The starting design is a 79-residue minibinder, with an N-terminal loop and three helices, set against a bacterial DUF669 domain-containing protein. All structures and binding outcomes here are computed, and none is measured.

Target sequence: MAFNFRELNLSGVDISSAPQILQPGRYVVTITDAFIKQTRNGGSAVELSLTDVKGQGTLRAWINVNVPASQTATRIGREQLKALLIHGGHPTPDNPSDIASLKGLKVGASVQKDTYTMDGEERTGSKLKGFFDPSEIDPDTPKKPSPGTGMTESVDKDDSADEAIPF

Starting design: SEDFDPEEYGGSLDVNNYYQIYEDFKDYVKDNQEVLDEILEINRQVEKLLEEGKEDSEEARALYQRFFEVMMREVKRRQ

Predicted starting complex, target first:
């Protein structure tokens, strides 16, 4: 029995999504891949694939965790990684130990427009600005406990007081 | 003797991408003192801006962009 193309009916069939680079905006993403990348001078970075949970696209991001040429850049990158681990709900954010433990984390990601010139040609793309608590934009995501915060008397927990009210 | 392909990196003008390329490119050009001196000076200025909390400033982005231009000039020269 040959298929009769004239009888094809695509009512109710969704179109497939082409892979897309995440456009500027705020998303809830899943970390779908994570790798350690080493540089020739002993530096290290975490390479991430961020996939929007609503299927709007992906973004690759690099977060430096050791920059031999710059203690300040190392601190900046480590702060970014800590934000991923905390807001992504990692069970041991002070010591993730295994790069594979980053896979599957669900986190808020802020994506910015990125315009640069390469070889005389202007290019426009997207870059990761930072990570945030996904409950800020997805009410179905349970709020994570703030480590060491929440008892600052005159300050909302959202004001980034990381220290718990001592008790 | 070592391969370096600028297309294997992202094009983002941010501190993470800058240092990812900088570390590998510095090793790639270690035998070309003129280029090495040029990128060391760019990095000195980058470090000053990082210490001032200006890693996302227009000044920092211009330095990252200038680094890309030096990089592409040298990569094309070696081809």
């Amino acid at each position: 029995m040959a298929f009769n193309f004239r009888e094809l009916n695509l009512s109710g069939v969704d179109i497939s999504s082409a892979p897309q680079i995440l456009q500027p905006g705020r998303y809830v993403v899943t970390i779908t891949d994570a790798f350690i990348k080493q540089t020739r001078n002993g530096g290290s970075a975490v390479e991430l694939s961020l996939t929007d949970v609503k299927g709007q696209g992906t973004l690759r991001a690099w977060i430096n965790v050791n920059v031999p040429a710059s203690q300040t850049a190392t601190r900046i990158g480590r702060e970014q990684l800590k934000a991923l681990l905390i807001h992504g709900g990692h069970p041991t954010p002070d010591n993730p130990s295994d790069i594979a433990s980053l896979k599957g984390l669900k986190v808020g990601a802020s994506v910015q427009k990125d315009t640069y010139t390469m070889d005389g040609e202007e290019r426009t793309g997207s870059k990761l600005k930072g990570f945030f608590d996904p409950s800020e934009i997805d009410p179905d995501t349970p709020k994570k406990p703030s480590p060491g915060t929440g008892m600052t008397e005159s300050v909302d927990k959202d004001d980034s007081a990381d220290e718990a009210i001592p008790f | 003797s070592e391969d370096f392909d600028p297309e294997e990196y992202g094009g983002s003008l941010d501190v993470n991408n800058y240092y990812q390329i900088y570390e590998d490119f510095k090793d790639y050009v270690k035998d070309n003192q003129e280029v090495l001196d040029e990128i060391l000076e760019i990095n000195r200025q980058v470090e000053k801006l990082l210490e001032e909390g200006k890693e996302d400033s227009e000044e920092a982005r211009a330095l990252y962009q200038r680094f890309f231009e030096v990089m592409m000039r040298e990569v094309k020269r070696r081809q």

On the binder's first helix, N16 hydrogen bonds to a target strand at W62 and N64, Y19 rests on target V67, S70 and A73, and E23, D24 and D27 meet the target around R40. The second helix sets L50 against the target helix at T72 and A73, while the third gathers F68, M71 and M72 around target M118. In the binder's N-terminal loop, L13 lies against target Y116. Each new design is made from, and compared with, the best so far, called the incumbent.

## N16T

What happens when N16, on the first helix, becomes threonine? Predicted affinity decreases. Asparagine lies against target W62, I63 and N64, hydrogen bonding to that strand's backbone and to the N64 and Q80 side chains. Threonine keeps only the bond from its own backbone to target N64, probably because its short, branched side chain cannot reach the other partners.

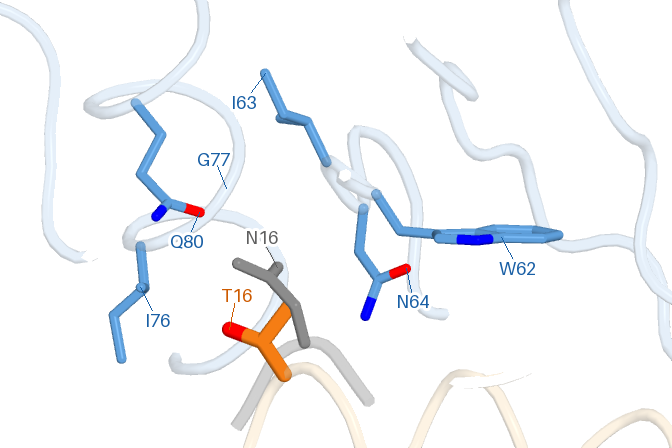
N16T beside target W62, I63, N64 and Q80, with the old side chain gray, the new one orange and target residues blue. These views use one predicted model apiece and draw its polar contacts as dashes; a bond that most other predictions lack is treated as absent in the text.

## D27T

How does D27T, further along the same helix, fare? It ranks about level with the incumbent and is not kept. Aspartate rests on target R40 and forms a salt bridge with it, whereas threonine hydrogen bonds to target N41. One polar contact may roughly pay for the other.

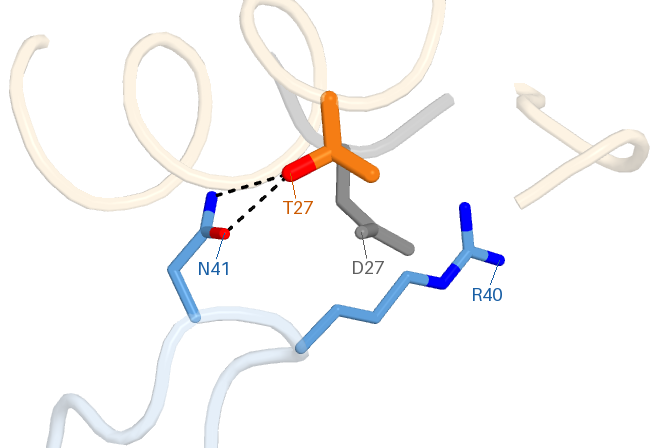
D27T with target R40 and N41.

## L13I

Does swapping leucine for its isomer, L13I, matter in the N-terminal loop? The design is a far poorer predicted binder. Leucine contacts target Y116 while its backbone hydrogen bonds to target D114 and K127. Isoleucine holds no lasting contact, the binder shifts, and its N16 loses part of its hold on target I63 and N64. Branching next to the backbone may be incompatible with the loop's bound shape.

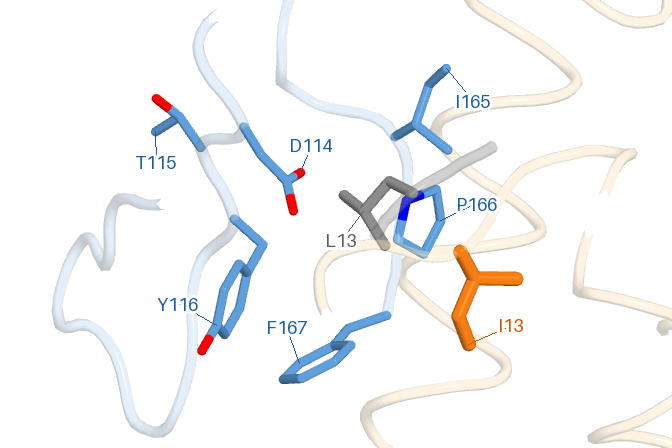
L13I near target D114, T115 and Y116.

## E2F, Q20A and K76R

What comes of combining E2F in the N-terminal loop, Q20A on the first helix and K76R on the third? The design ranks lower. Position 2 has no stable target contact either way, and A20 settles on target W62. R76 keeps the positive charge but loses lysine's salt bridge with target D119. That loss is a plausible cause, although the three effects cannot be separated.

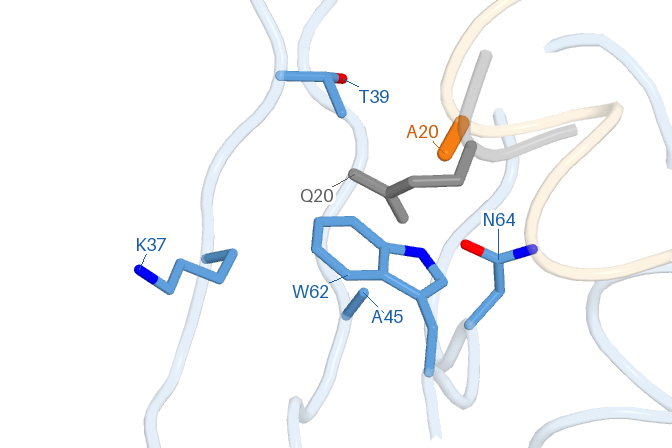
Q20A among target K37, T39, A45, W62 and N64.

## K26I

What does K26I do on the first helix? Predicted affinity increases, and this design becomes the incumbent. Both side chains only graze target N41, while binder E23 loses a backbone hydrogen bond to that residue and binder D27 loses its salt bridge with target R40. The contacts do not explain the gain.

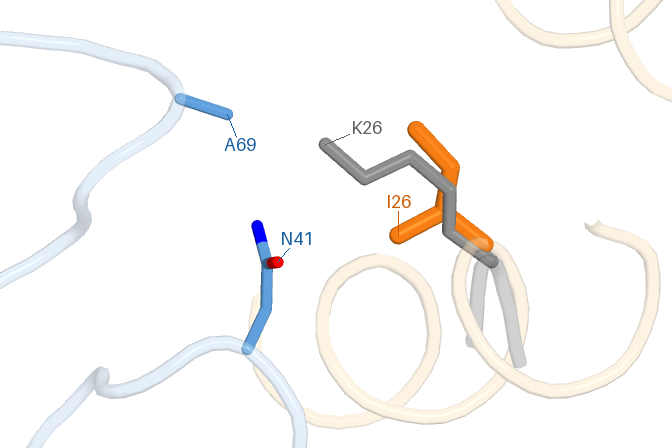
K26I with target N41 and A69.

## E23N and L50N

How does the binder respond to E23N on the first helix and L50N on the second? The pair is expected to reduce affinity greatly. In the incumbent, E23 lies among target T39, N41, V67 and P68, hydrogen bonding to N41 and the A69 backbone, and L50 covers target T72, A73 and I76. The new design cannot be placed reliably, so its contacts are unknown. Asparagine may be too short for the first site, too polar for the second, or both.

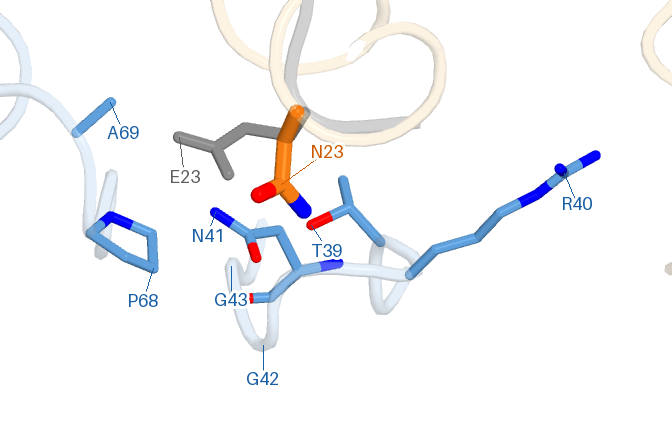
E23N, with the variant laid onto the earlier design's pose, near target T39, N41, P68 and A69.

## Y22F, E23S and D24Q

What follows from three adjacent first-helix substitutions, Y22F, E23S and D24Q? The design ranks far lower. F22 loses tyrosine's contact with target A69, and S23 offers only a backbone hydrogen bond to target N41. Q24 still touches target R40 but no longer bonds to its backbone or meets T39. The whole patch seems to loosen, with no single substitution isolated as the cause.

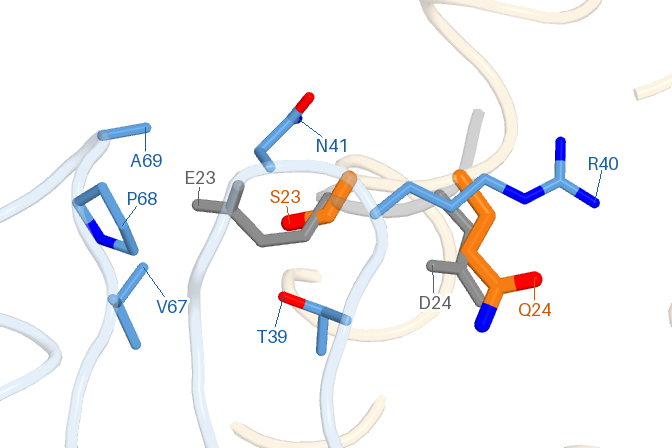
E23S and D24Q facing target T39, R40, N41, V67, P68 and A69.

## G11P and E55K

What about two loop substitutions, G11P and E55K? Together they give a better predicted binder, and both join K26I in the incumbent. Proline rests on target Y116, which glycine only brushes, and may also stiffen the loop. Position 55 contacts target I76 with either charge. Elsewhere, binder Q20 gains a hydrogen bond to target N64, and I26 settles against target N41. Proline is a tempting explanation, but it is not tested alone.

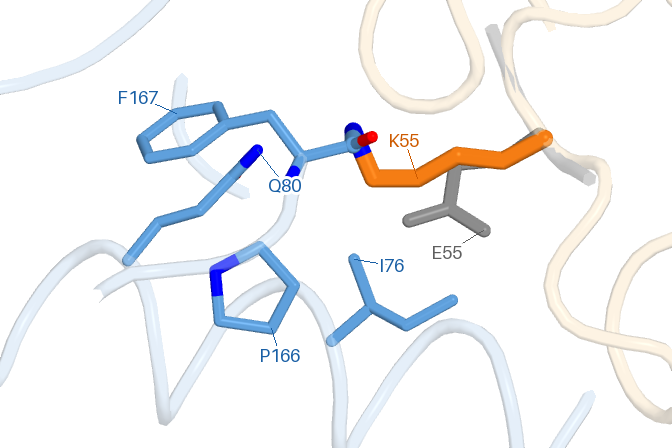
E55K near target I76 and Q80.

## D14H

How does histidine fare in the N-terminal loop, as D14H? Predicted affinity decreases sharply. Histidine presses against target K127, which aspartate only skims. Meanwhile binder L13 loses its backbone bond to that lysine, and binder N16 loses contact with target I63 and its bond to the N64 backbone. The ring may displace these neighbours, and removing a negative charge near a lysine may add to the cost.

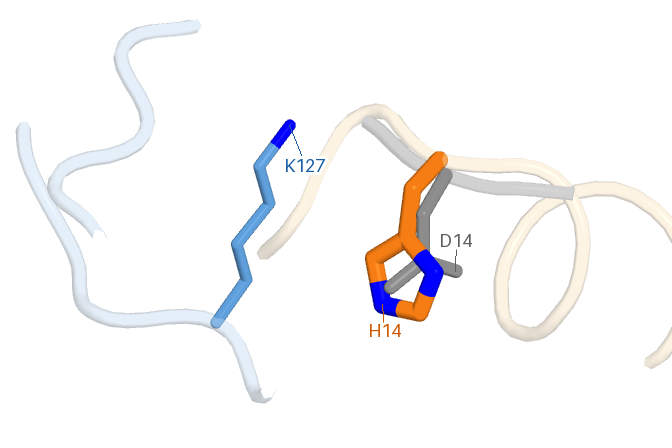
D14H beside target K127.

## Y9M

Can methionine stand in for tyrosine in the same loop, as Y9M? The substitution is predicted to impair binding. Tyrosine makes only glancing contact with target K37 and W62, while methionine sits against W62. Binder D24 stops resting on target R40, but the contacts at position 9 itself do not explain the decline.

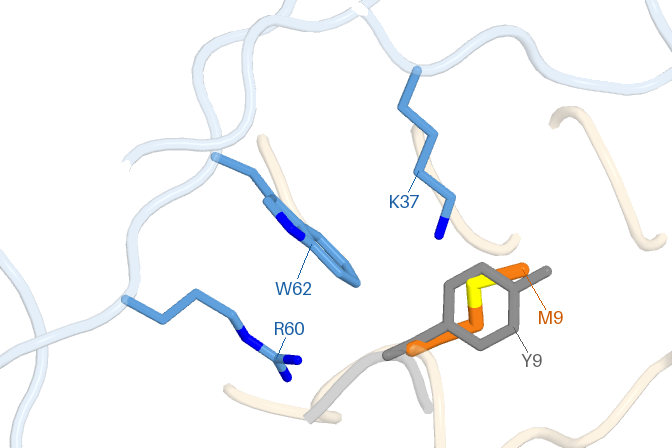
Y9M with target K37, R60 and W62.

## F4E

What happens when F4E puts an acid near target R40? The design ranks lower. Like phenylalanine, glutamate hardly reaches the arginine, and no salt bridge forms. Binder D3 loses its backbone bond to that arginine and binder D24 no longer leans on it, so phenylalanine may help indirectly by positioning the N-terminal loop.

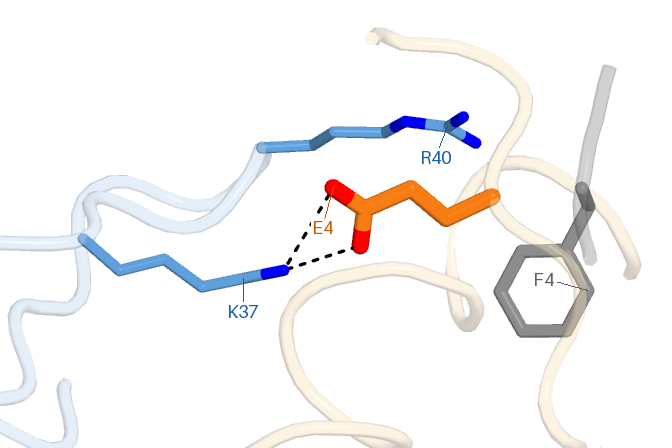
F4E near target K37 and R40.

## E8G, E23P and E51N

What if three glutamates are replaced, through E8G, E23P and E51N? The result is a much poorer predicted binder. In the loop, G8 loses a backbone bond to target R60, while on the second helix N51 gains a hydrogen bond to target T72. P23 stays against target N41 but lacks glutamate's side-chain bonds to N41 and the A69 backbone. Proline may also distort the first helix, though its share of the loss is unknown.

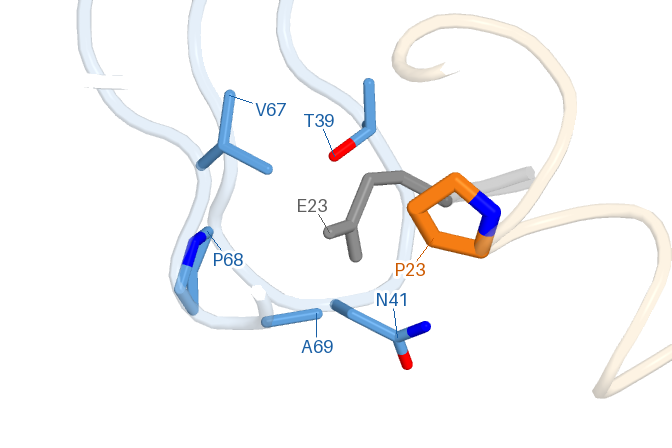
E23P among target T39, N41, V67, P68 and A69.

## E7D and E51L

How do E7D in the loop and E51L on the second helix fare together? They are expected to reduce affinity. Binder E7 forms a salt bridge with target R123 that aspartate, one carbon shorter, does not. L51 gains contact with target T72, which apparently does not compensate.

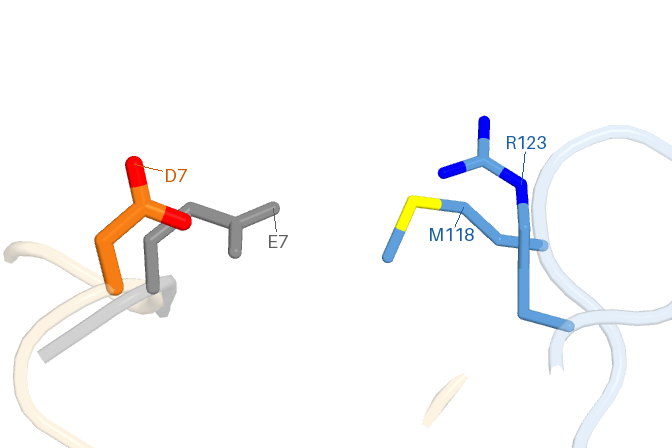
E7D with target M118 and R123.

## E8D, Q20L and K55D

What is the effect of E8D, Q20L and K55D? Predicted affinity increases, and all three pass into the incumbent. L20 gives up glutamine's hydrogen bond to target N64 and lies against target K37 and W62, whose hydrocarbon stem and aromatic ring plausibly suit leucine. D8 keeps the backbone bond to target R60, and D55 still touches target I76. Binder Y9 and P11 gain backbone bonds to target W62 and Y116 respectively, although binder R61 loses its salt bridge with target D114. A better-seated loop may contribute, but the credit belongs to the set.

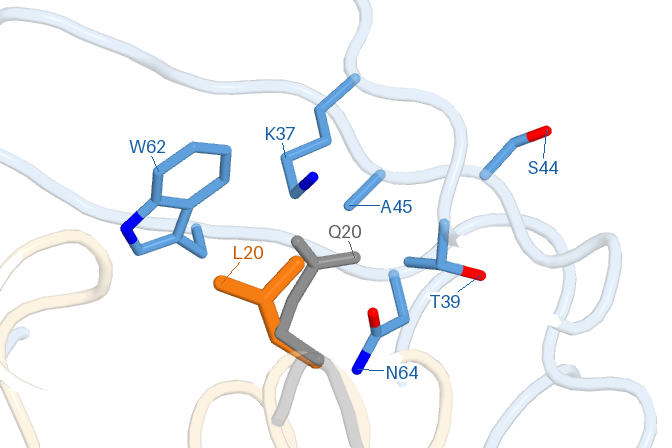
Q20L among target K37, T39, A45, W62 and N64.

## E7Y

What does an aromatic side chain do in the loop, as E7Y? Predicted affinity is essentially unchanged, and the incumbent stays. The salt bridge with target R123 gives way to contact with target M118 and a hydrogen bond to target D119. Unlike aspartate at this position, tyrosine finds new partners, which may balance the loss.

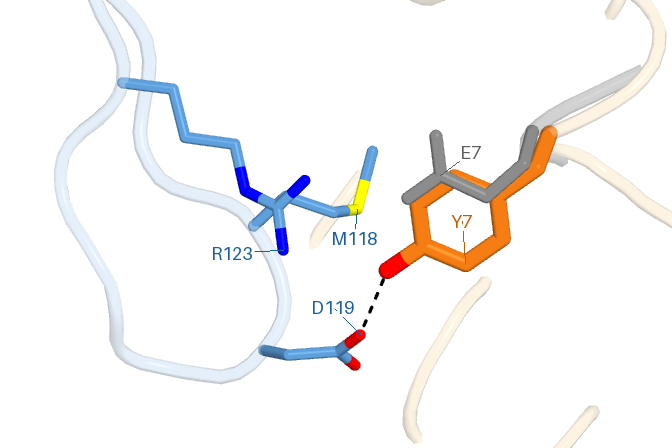
E7Y beside target M118, D119 and R123.

## D3E and E23P

How does E23P fare when paired with the loop substitution D3E? The pair is predicted to impair binding severely. E3 loses the backbone bond to target R40, and P23 merely rests on target N41, with none of glutamate's hydrogen bonds. Binder Y9 and P11 also lose their backbone bonds to the target. Every design that replaces E23 ranks far lower, which suggests it matters, although each carries other substitutions too.

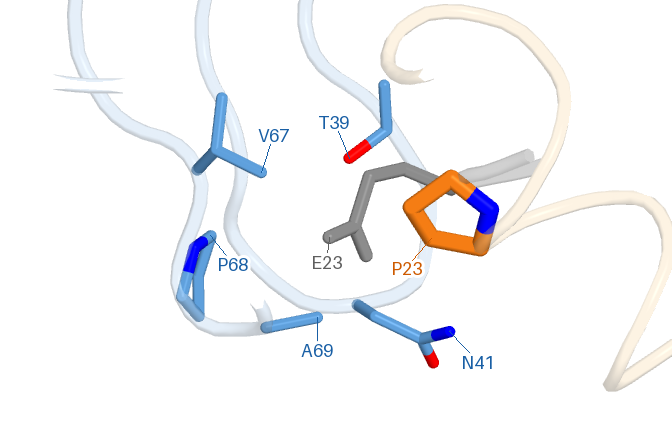
E23P facing target T39, N41, V67, P68 and A69.

## F4Q and L50E

What happens when F4Q and L50E make two hydrophobic positions polar? The design ranks far lower, and the binder sits differently on the target. Leucine's contact with target T72 and A73 disappears, and glutamate finds no stable partner. Position 4 remains peripheral, brushing target W62 instead of R40. A charge probably suits the leucine's site poorly, though F4Q may contribute.

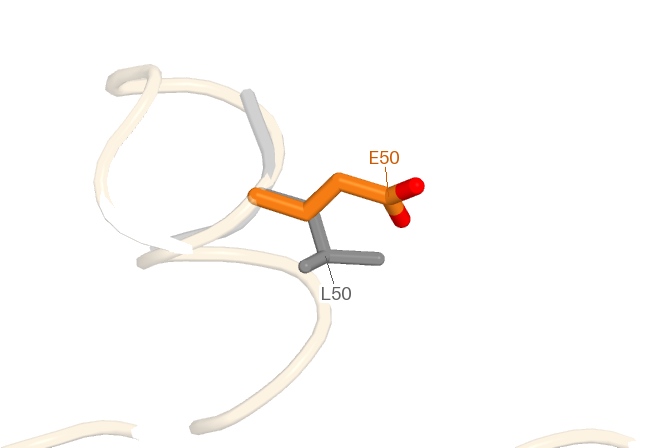
L50E, with the old binder laid onto the new pose and no target residue close enough to be drawn.

## What the predictions favor

The best design overall carries E8D, G11P, Q20L, K26I and E55D, the last reached by way of lysine. It is a far better predicted binder than the start, and its interface is modelled with confidence.

Final design: SEDFDPEDYGPSLDVNNYYLIYEDFIDYVKDNQEVLDEILEINRQVEKLLEEGKDDSEEARALYQRFFEVMMREVKRRQ

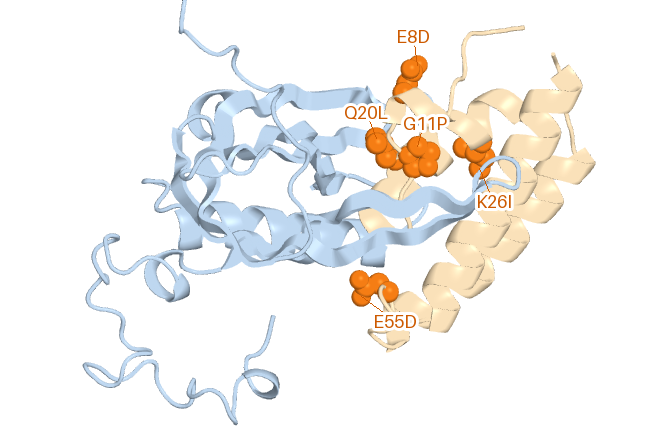
The whole final complex, with the target pale blue, the binder pale orange and side chains that differ from the start as orange spheres.

The predictions favor a first helix with precise polar contacts: asparagine at 16 for the target strand at W62 to N64, and probably glutamate at 23 to span target N41 and A69, with D24 beside target K37 and R40. Around these they favor hydrophobic side chains, namely isoleucine at 26 and, judging from combined substitutions, leucine at 20 against target W62 and at 50 against target T72 and A73. Binder Y19 and the third-helix cluster around target M118 remain in contact but are untested.

In the binder's N-terminal loop, the favored pattern keeps F4, Y9, L13 and D14, adds proline at 11 against target Y116, and gives position 7 enough reach to find a partner, as glutamate or tyrosine does. Elsewhere, binder K76 seems worth keeping for target D119, while position 27 tolerates threonine and position 55 contacts target I76 with either charge.

The predictions disfavor branching next to the backbone at binder positions 13 and 16, histidine at 14 and, less certainly, short side chains or proline at 23 and polar ones at 50. They also caution against judging a substitution by its own new contact, since established contacts nearby can be lost in the exchange.